Q: The target is the oligomerization domain of the carbamoyl-phosphate synthetase large chain from Rhodobacterales.

Its sequence: MARSRLDRDLDRALLDQDQRRRVEETLGDMPRDALSALVGYGLHDSDIARYHGLPRQLVTELRELWQIPPNP

The starting minibinder, 84 residues long: SRKFRRFRRFVRRLSRRQRRFVRRNLLAAILVAAAIDAGLSVDDAVEAAALRFSSPRRRRRFVREFRRNLRRPFRRFRREVLND

Predicted structure:
């Protein structure tokens, strides 16, 4: 019954159960760290969406949720 | 970006089997590339990238499979990075 910080974050972003499962399957156990690493290596939201199979808008929402600045 | 474009060119030069492994493990492969850009050897980069897994069993499996499938290509990639 205990809820993780990740679950609370995804609730704030209003993700449904399918989107949450997709995030975990795609980005793994530490999705904030994973997303930060992808951005830091130079991927734009469109790159992340294309190569990791996430909707572009979901990538943008997660990046903004976790306050990860986009690449220029 | 420049880093990601270099990484994509590197992946295109891999065999079909190696490309498939990269695609199944794309996040981990990018983390290895990022560690190489930070100056680590391939073996150290793989160990650093393995920290994304919270399970020690998953870390060990990732390290073993990465070294089996991709060590040689990533050593070549590192040489290219160092020549930049």
């Amino acid at each position: 019954m205990a809820r993780s910080r990740l679950d609370r974050d995804l609730d704030r972003a209003l993700l449904d159960q399918d989107q949450r499962r997709r995030v975990e399957e795609t980005l793994g156990d530490m999705p904030r760290d994973a997303l930060s690493a992808l951005v830091g290596y130079g991927l734009h939201d469109s790159d992340i969406a294309r190569y990791h199979g996430l909707p572009r808008q979901l990538v943008t929402e997660l990046r903004e949720l976790w306050q990860i600045p986009p690449n220029p | 970006s420049r880093k990601f474009r270099r990484f994509r060119r590197f992946v295109r030069r891999l065999s079909r089997r190696q490309r498939r492994f990269v695609r199944r493990n794309l996040l981990a492969a990018i983390l290895v590339a990022a560690a190489i850009d930070a100056g680590l050897s391939v073996d150290d980069a793989v160990e650093a990238a393995a920290l994304r897994f919270s399970s020690p069993r998953r870390r060990r499996r990732f390290v073993r499979e990465f070294r089996r499938n991709l060590r040689r290509p990533f050593r070549r990639f590192r040489r290219e990075v160092l020549n930049d």

Where do they meet?

A: On a mostly helical surface, where target L38, Y41, L43 and Y51 offer nonpolar and aromatic side chains, with acidic D29 and D47 also taking part. The structures are modeled, so every effect on binding is a prediction rather than a measurement. Each variant is compared with the parent, the best design so far.

Q: Binder F4, in helix 1, rests against target L43, D47 and Y51. What does F4G do?

A: It is expected to hurt, and the binder has no reliable placement. Glycine removes the ring and favors helices poorly, and either could matter.

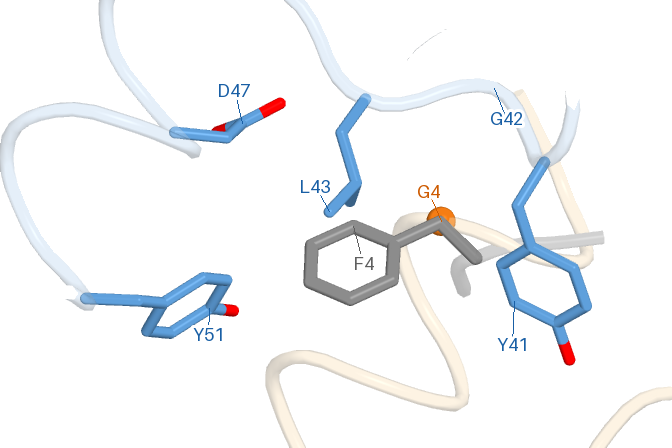
F4G near target L43, D47 and Y51, with the old side chain gray, the new orange and target residues blue. In every panel, a dashed line is a polar contact in that particular model; the description keeps to bonds found in a majority of the models.

Q: Binder A33, in helix 3, touches target Y41. What about A33R?

A: The variant scores below the parent, without a dependable binding mode. Arginine is probably too large for such a close approach to the tyrosine.

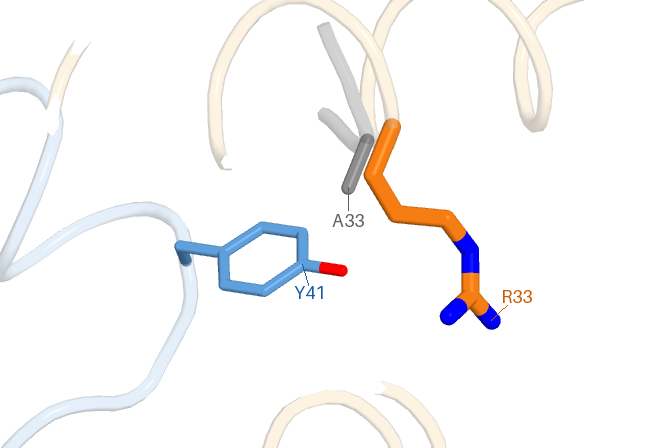
A33R beside target Y41.

Q: Binder L27, also in helix 3, sits against the target's L27, A34 and L38. How does L27F fare?

A: It is predicted to bind more weakly. The complex becomes uncertain, perhaps because a rigid ring fits poorly in the space leucine fills.

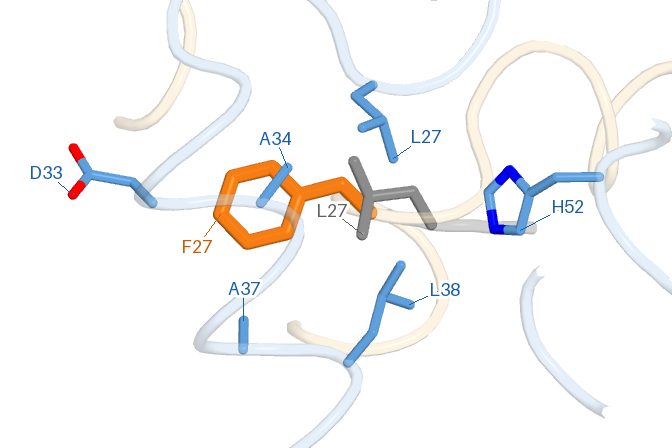
L27F with target L27, A34 and L38.

Q: And L27N, against those same residues?

A: That is predicted to diminish binding, with no clear docking position. A polar amide would likely give up water here without finding hydrogen-bond partners.

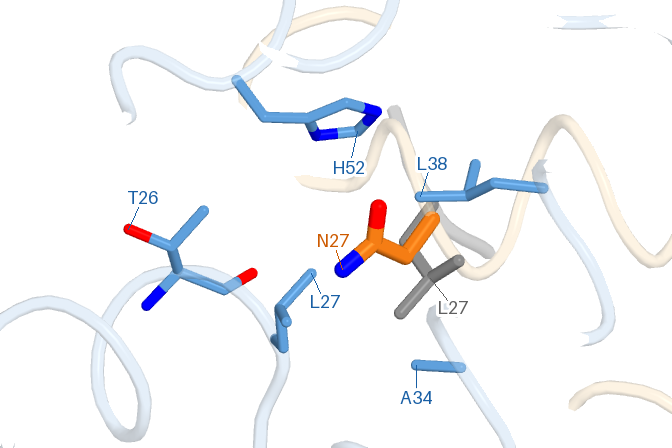
L27N overlaid on the parent's pose, near target L27, A34 and L38.

Q: What if that leucine takes the edit L27M?

A: This too scores below the parent and leaves the placement unsettled. Methionine is nonpolar, so the series suggests that leucine's branched shape matters along with its hydrophobicity.

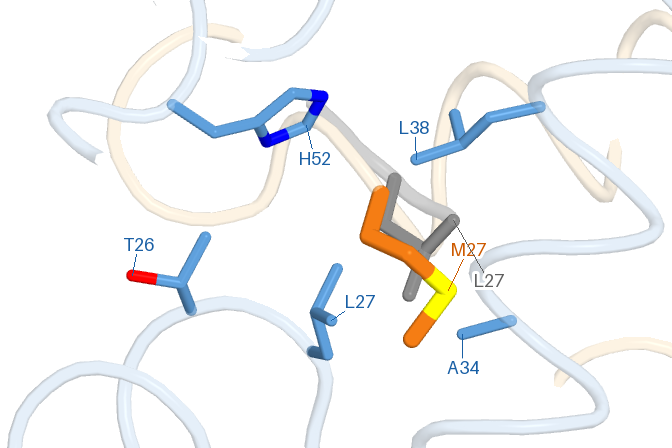
L27M among target L27, A34 and L38.

Q: Binder L31 grazes target A37, and binder L51, in helix 4, grazes target M30. What comes of L31Y/L51V?

A: The pair is expected to hurt. No trustworthy complex emerges, and the faint original contacts don't explain why.

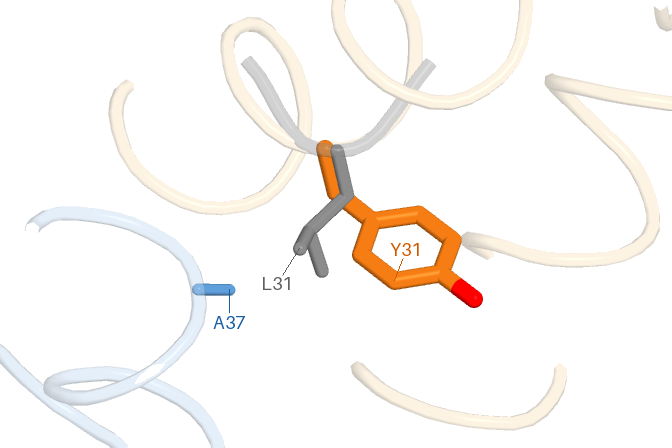
L31Y next to target A37.

Q: F4L/L27F changes the binder's ring on target L43, D47 and Y51 and its leucine on target L27, A34 and L38. What happens?

A: Weaker binding is predicted, with the arrangement in doubt. L27F is already unfavorable alone, so this says little about F4L.

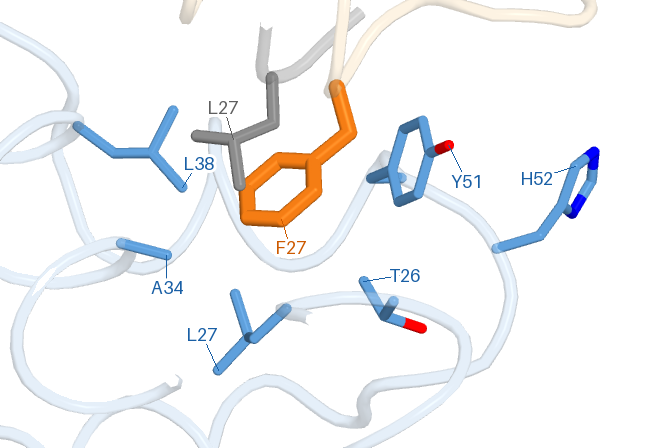
L27F from the paired edit, with target L27, A34 and L38.

Q: Binder R52 hydrogen-bonds to the backbone of target L27, and binder S54, in a loop, to target D29. What about R52F/S54Y?

A: It scores below the parent and cannot be placed reliably. Lost hydrogen bonds or added bulk could be responsible, but this variant doesn't separate the edits.

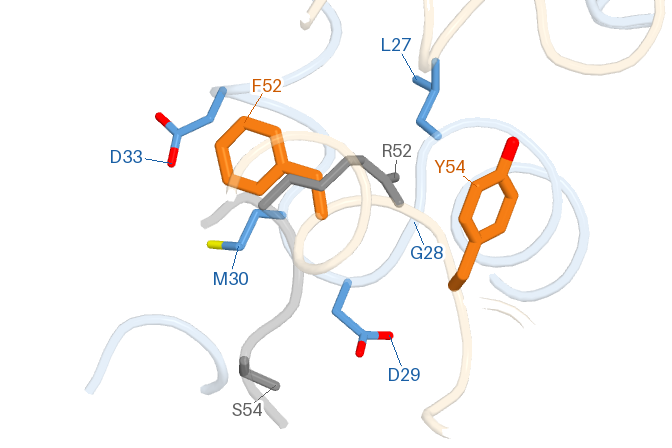
R52F/S54Y near target L27, D29 and M30.

Q: Binder L26 lies against target Y51 and H52, while binder F77, in helix 5, only brushes target Y41. How does L26Y/F77I do?

A: It scores about level with the parent, which stays. Binder Y26 keeps the same partners, and I77 makes no lasting contact. Position 26 seems to have room for a ring, with no evident benefit in this pairing.

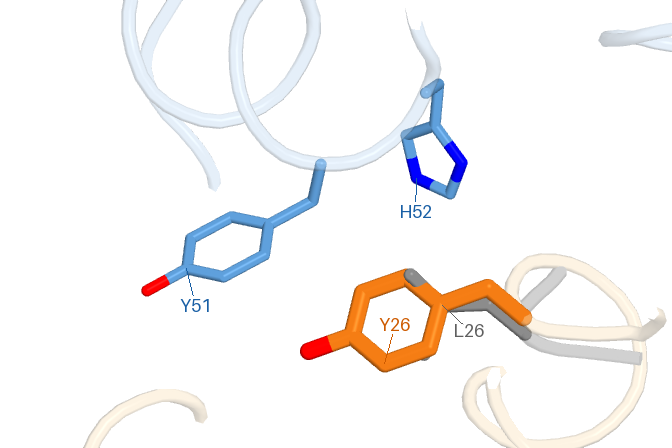
L26Y beside target Y51 and H52.

Q: Binder D37 has marginal contact with target Y41, as binder L51 does with target M30. What does D37L/L51I do?

A: It is predicted to diminish binding, and the docking becomes unclear. Such light contacts offer no good explanation.

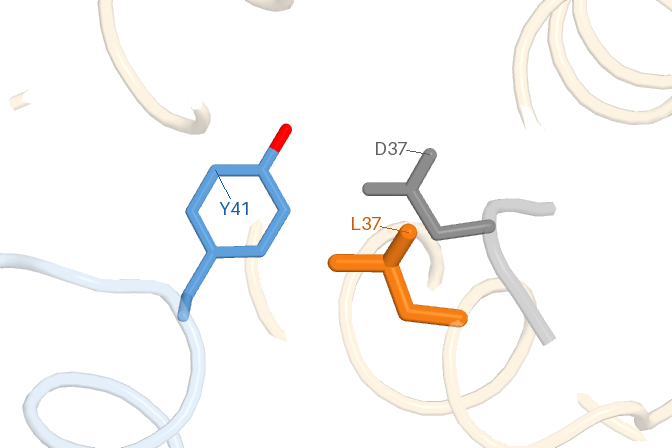
D37L near target Y41.

Q: And R52F alone, replacing the helix 4 arginine that bonds to the backbone of target L27?

A: It is predicted to bind more tightly and becomes the parent. Binder F52 settles against target M30, D33 and A34, and that burial plausibly outweighs an exposed hydrogen bond. This points to S54Y as the liability in the earlier pair, at least alongside F52.

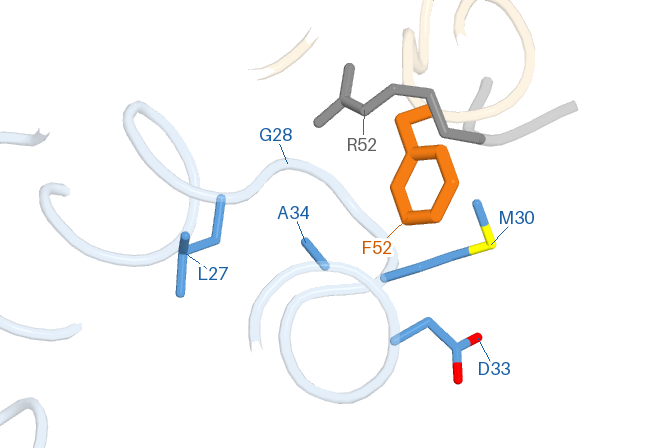
R52F with target L27, M30, D33 and A34.

Q: Binder F7 touches target Y41, and binder I30 touches target L38, Y41 and L43. What follows from F7W/I30M?

A: The pair is expected to help, and both edits carry forward. Binder W7 keeps target Y41 and adds packing and a hydrogen bond to Y51. Binder M30 keeps the isoleucine's partners and reaches target Y51 and H52. Elsewhere, binder D37 now rests on target Y41, while binder L27 loses a contact with target H52. A larger ring and a longer, flexible chain may fill the site better, though neither can be credited separately.

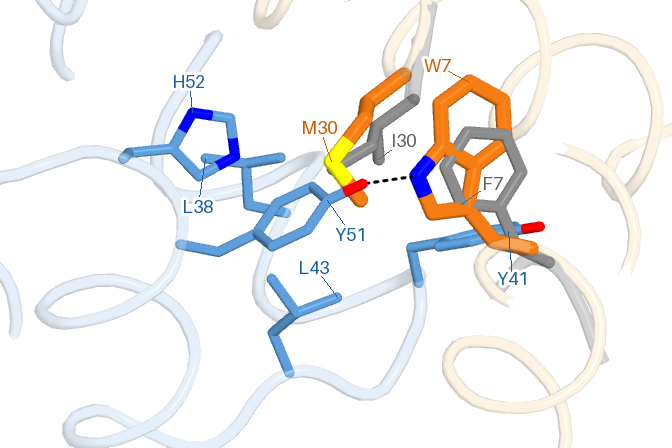
F7W/I30M with target L38, Y41, L43, Y51 and H52.

Q: In this parent, binder L26 meets target Y51 and H52, and binder S54 leans on target D29. What about L26P/S54K?

A: It scores far below the parent, with no credible placement. Proline may distort helix 3, and lysine may be too long for the serine's spot despite the nearby acid.

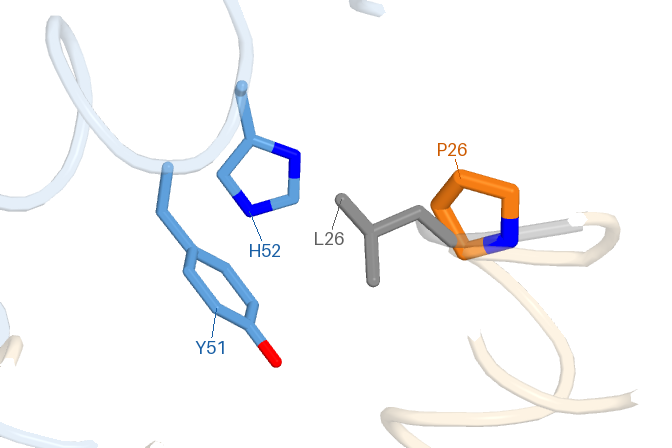
L26P superimposed on the parent's pose, by target Y51 and H52.

Q: Binder S1 touches target G42 and hydrogen-bonds to its backbone, and binder F77 skims target Y41. How does S1G/F77Y fare?

A: Much weaker binding is predicted. Binder Y77 gains a hydrogen bond to target Y41, but G1 scarcely reaches target G42, and binder M30 loses target H52. Loosening the binder's N terminus may cost more than the new bond returns, though either edit could be responsible.

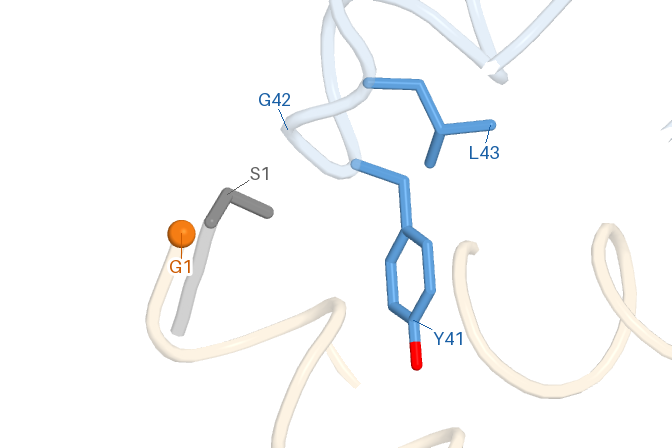
S1G near target Y41, G42 and L43.

Q: L26P/A34L replaces the binder's leucine on target Y51 and H52 and its alanine on target Y41. What is the result?

A: It is expected to hurt badly, leaving no well-defined complex. Proline again may disturb the helix, and leucine may crowd the target's Y41.

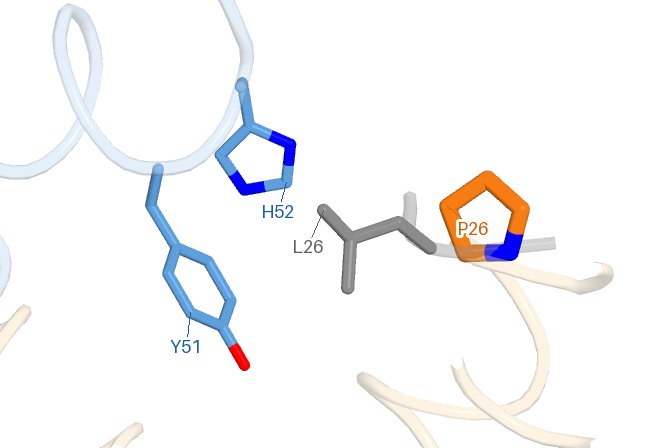
L26P from this pair, laid over the parent's pose beside target Y51 and H52.

Q: Binder F4 still contacts target L43, D47 and Y51, while binder A28 has no consistent target partner. What does F4Y/A28Q do?

A: It is predicted to boost binding greatly, and both edits join the parent. Binder Y4 keeps those contacts and adds target R50, while Q28 still has no regular partner. Binder S1 leaves target G42 to touch H44 and hydrogen-bond with D47, and binder W7 loses target Y41. Tyrosine's hydroxyl plausibly suits this charged edge, but an indirect contribution from Q28 can't be excluded.

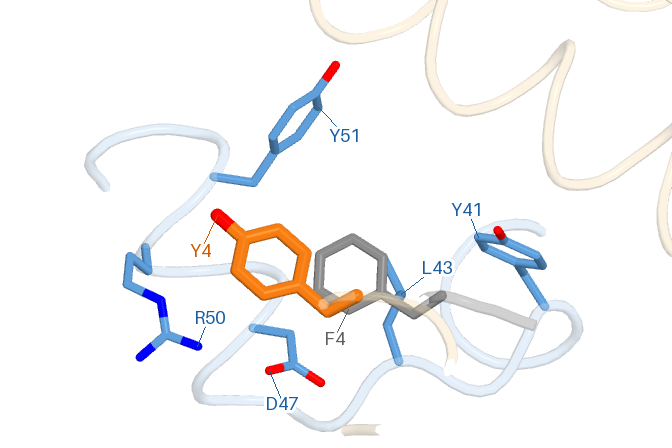
F4Y with target L43, D47, R50 and Y51.

Q: Binder K3 lies along target Y41 and hydrogen-bonds to its backbone, and binder L51 just reaches target M30. What about K3S/L51F?

A: The variant scores far below the parent, and its position on the target is uncertain. Serine is probably too short to replace lysine's contacts, and the added ring may interfere too.

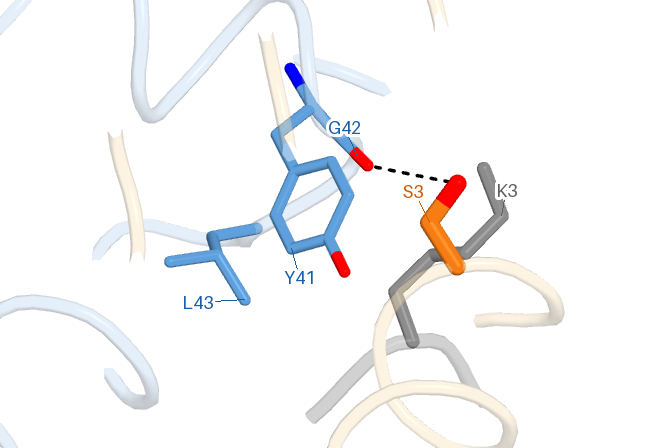
K3S beside target Y41, G42 and L43.

Q: Binder W7 now rests on target Y51. How does W7M do?

A: It is predicted to bind much more weakly, with no convincing binding mode. Methionine likely cannot supply the broad, rigid face of tryptophan.

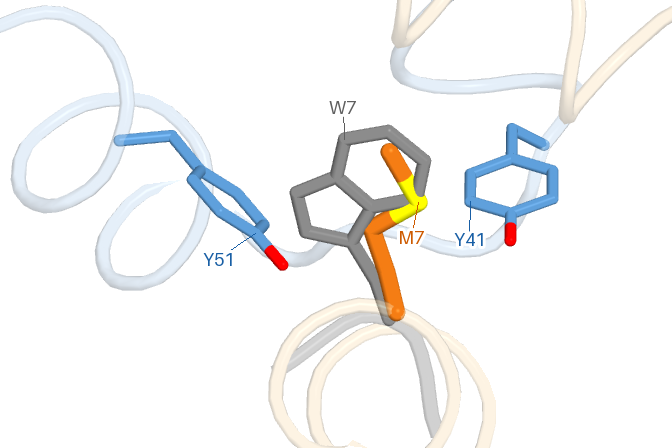
W7M near target Y41 and Y51.

Q: Binder L31 now contacts target L38, and binder A34 sits on target Y41. What comes of L31V/A34W?

A: The pair is predicted to diminish binding sharply, and the complex is poorly defined. Tryptophan may not fit where alanine does, and valine may fall short of target L38.

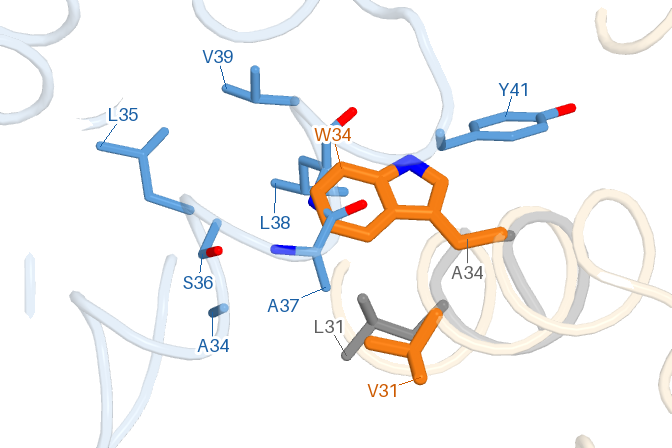
L31V/A34W overlaid on the parent's pose, with target A37, L38 and Y41.

Q: Which design is best overall?

A: The one carrying F4Y/F7W/A28Q/I30M/R52F, which scores far above the start and has a confidently predicted interface.

Its sequence: SRKYRRWRRFVRRLSRRQRRFVRRNLLQAMLVAAAIDAGLSVDDAVEAAALFFSSPRRRRRFVREFRRNLRRPFRRFRREVLND

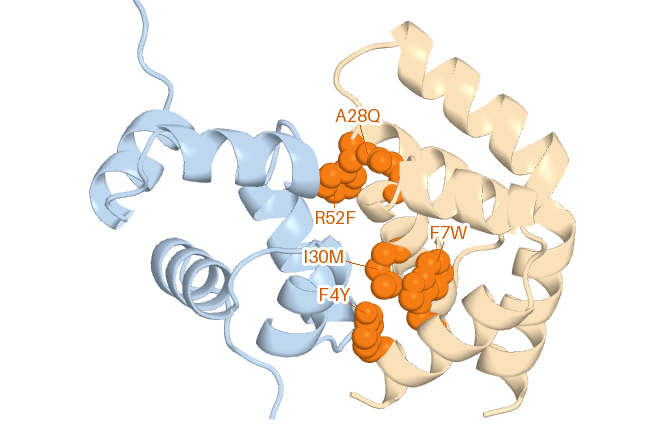
The whole final complex, with the target pale blue, the binder pale orange and side chains that differ from the start as orange spheres.

Q: What does this target want from a binder?

A: The predictions favor broad nonpolar and aromatic coverage with polar contacts at the edges. In helix 1, that means tyrosine at binder position 4, against target L43, D47, R50 and Y51, and tryptophan at 7, on Y51. In helix 3, they favor leucine at 27, against target L27, A34, L38 and H52, and methionine at 30, across target L38, Y41, L43 and Y51. Binder Y4 and M30 are supported only by paired edits, whereas phenylalanine at 52, on target M30, D33 and A34, is expected to help by itself.

Around that core, the favored design keeps leucines at 26 and 31, small alanines at 33 and 34 facing target Y41, and binder S1, K3 and S54 hydrogen-bonding to target D47, the Y41 backbone and D29, respectively.

The predictions argue against glycine at binder position 4, methionine at 7, arginine at 33, and phenylalanine, asparagine or methionine at 27. Less directly, from pairs, they discourage proline at 26, bulk at 34 or 54, shorter side chains at 1 or 3, and replacing the leucines at 31 and 51.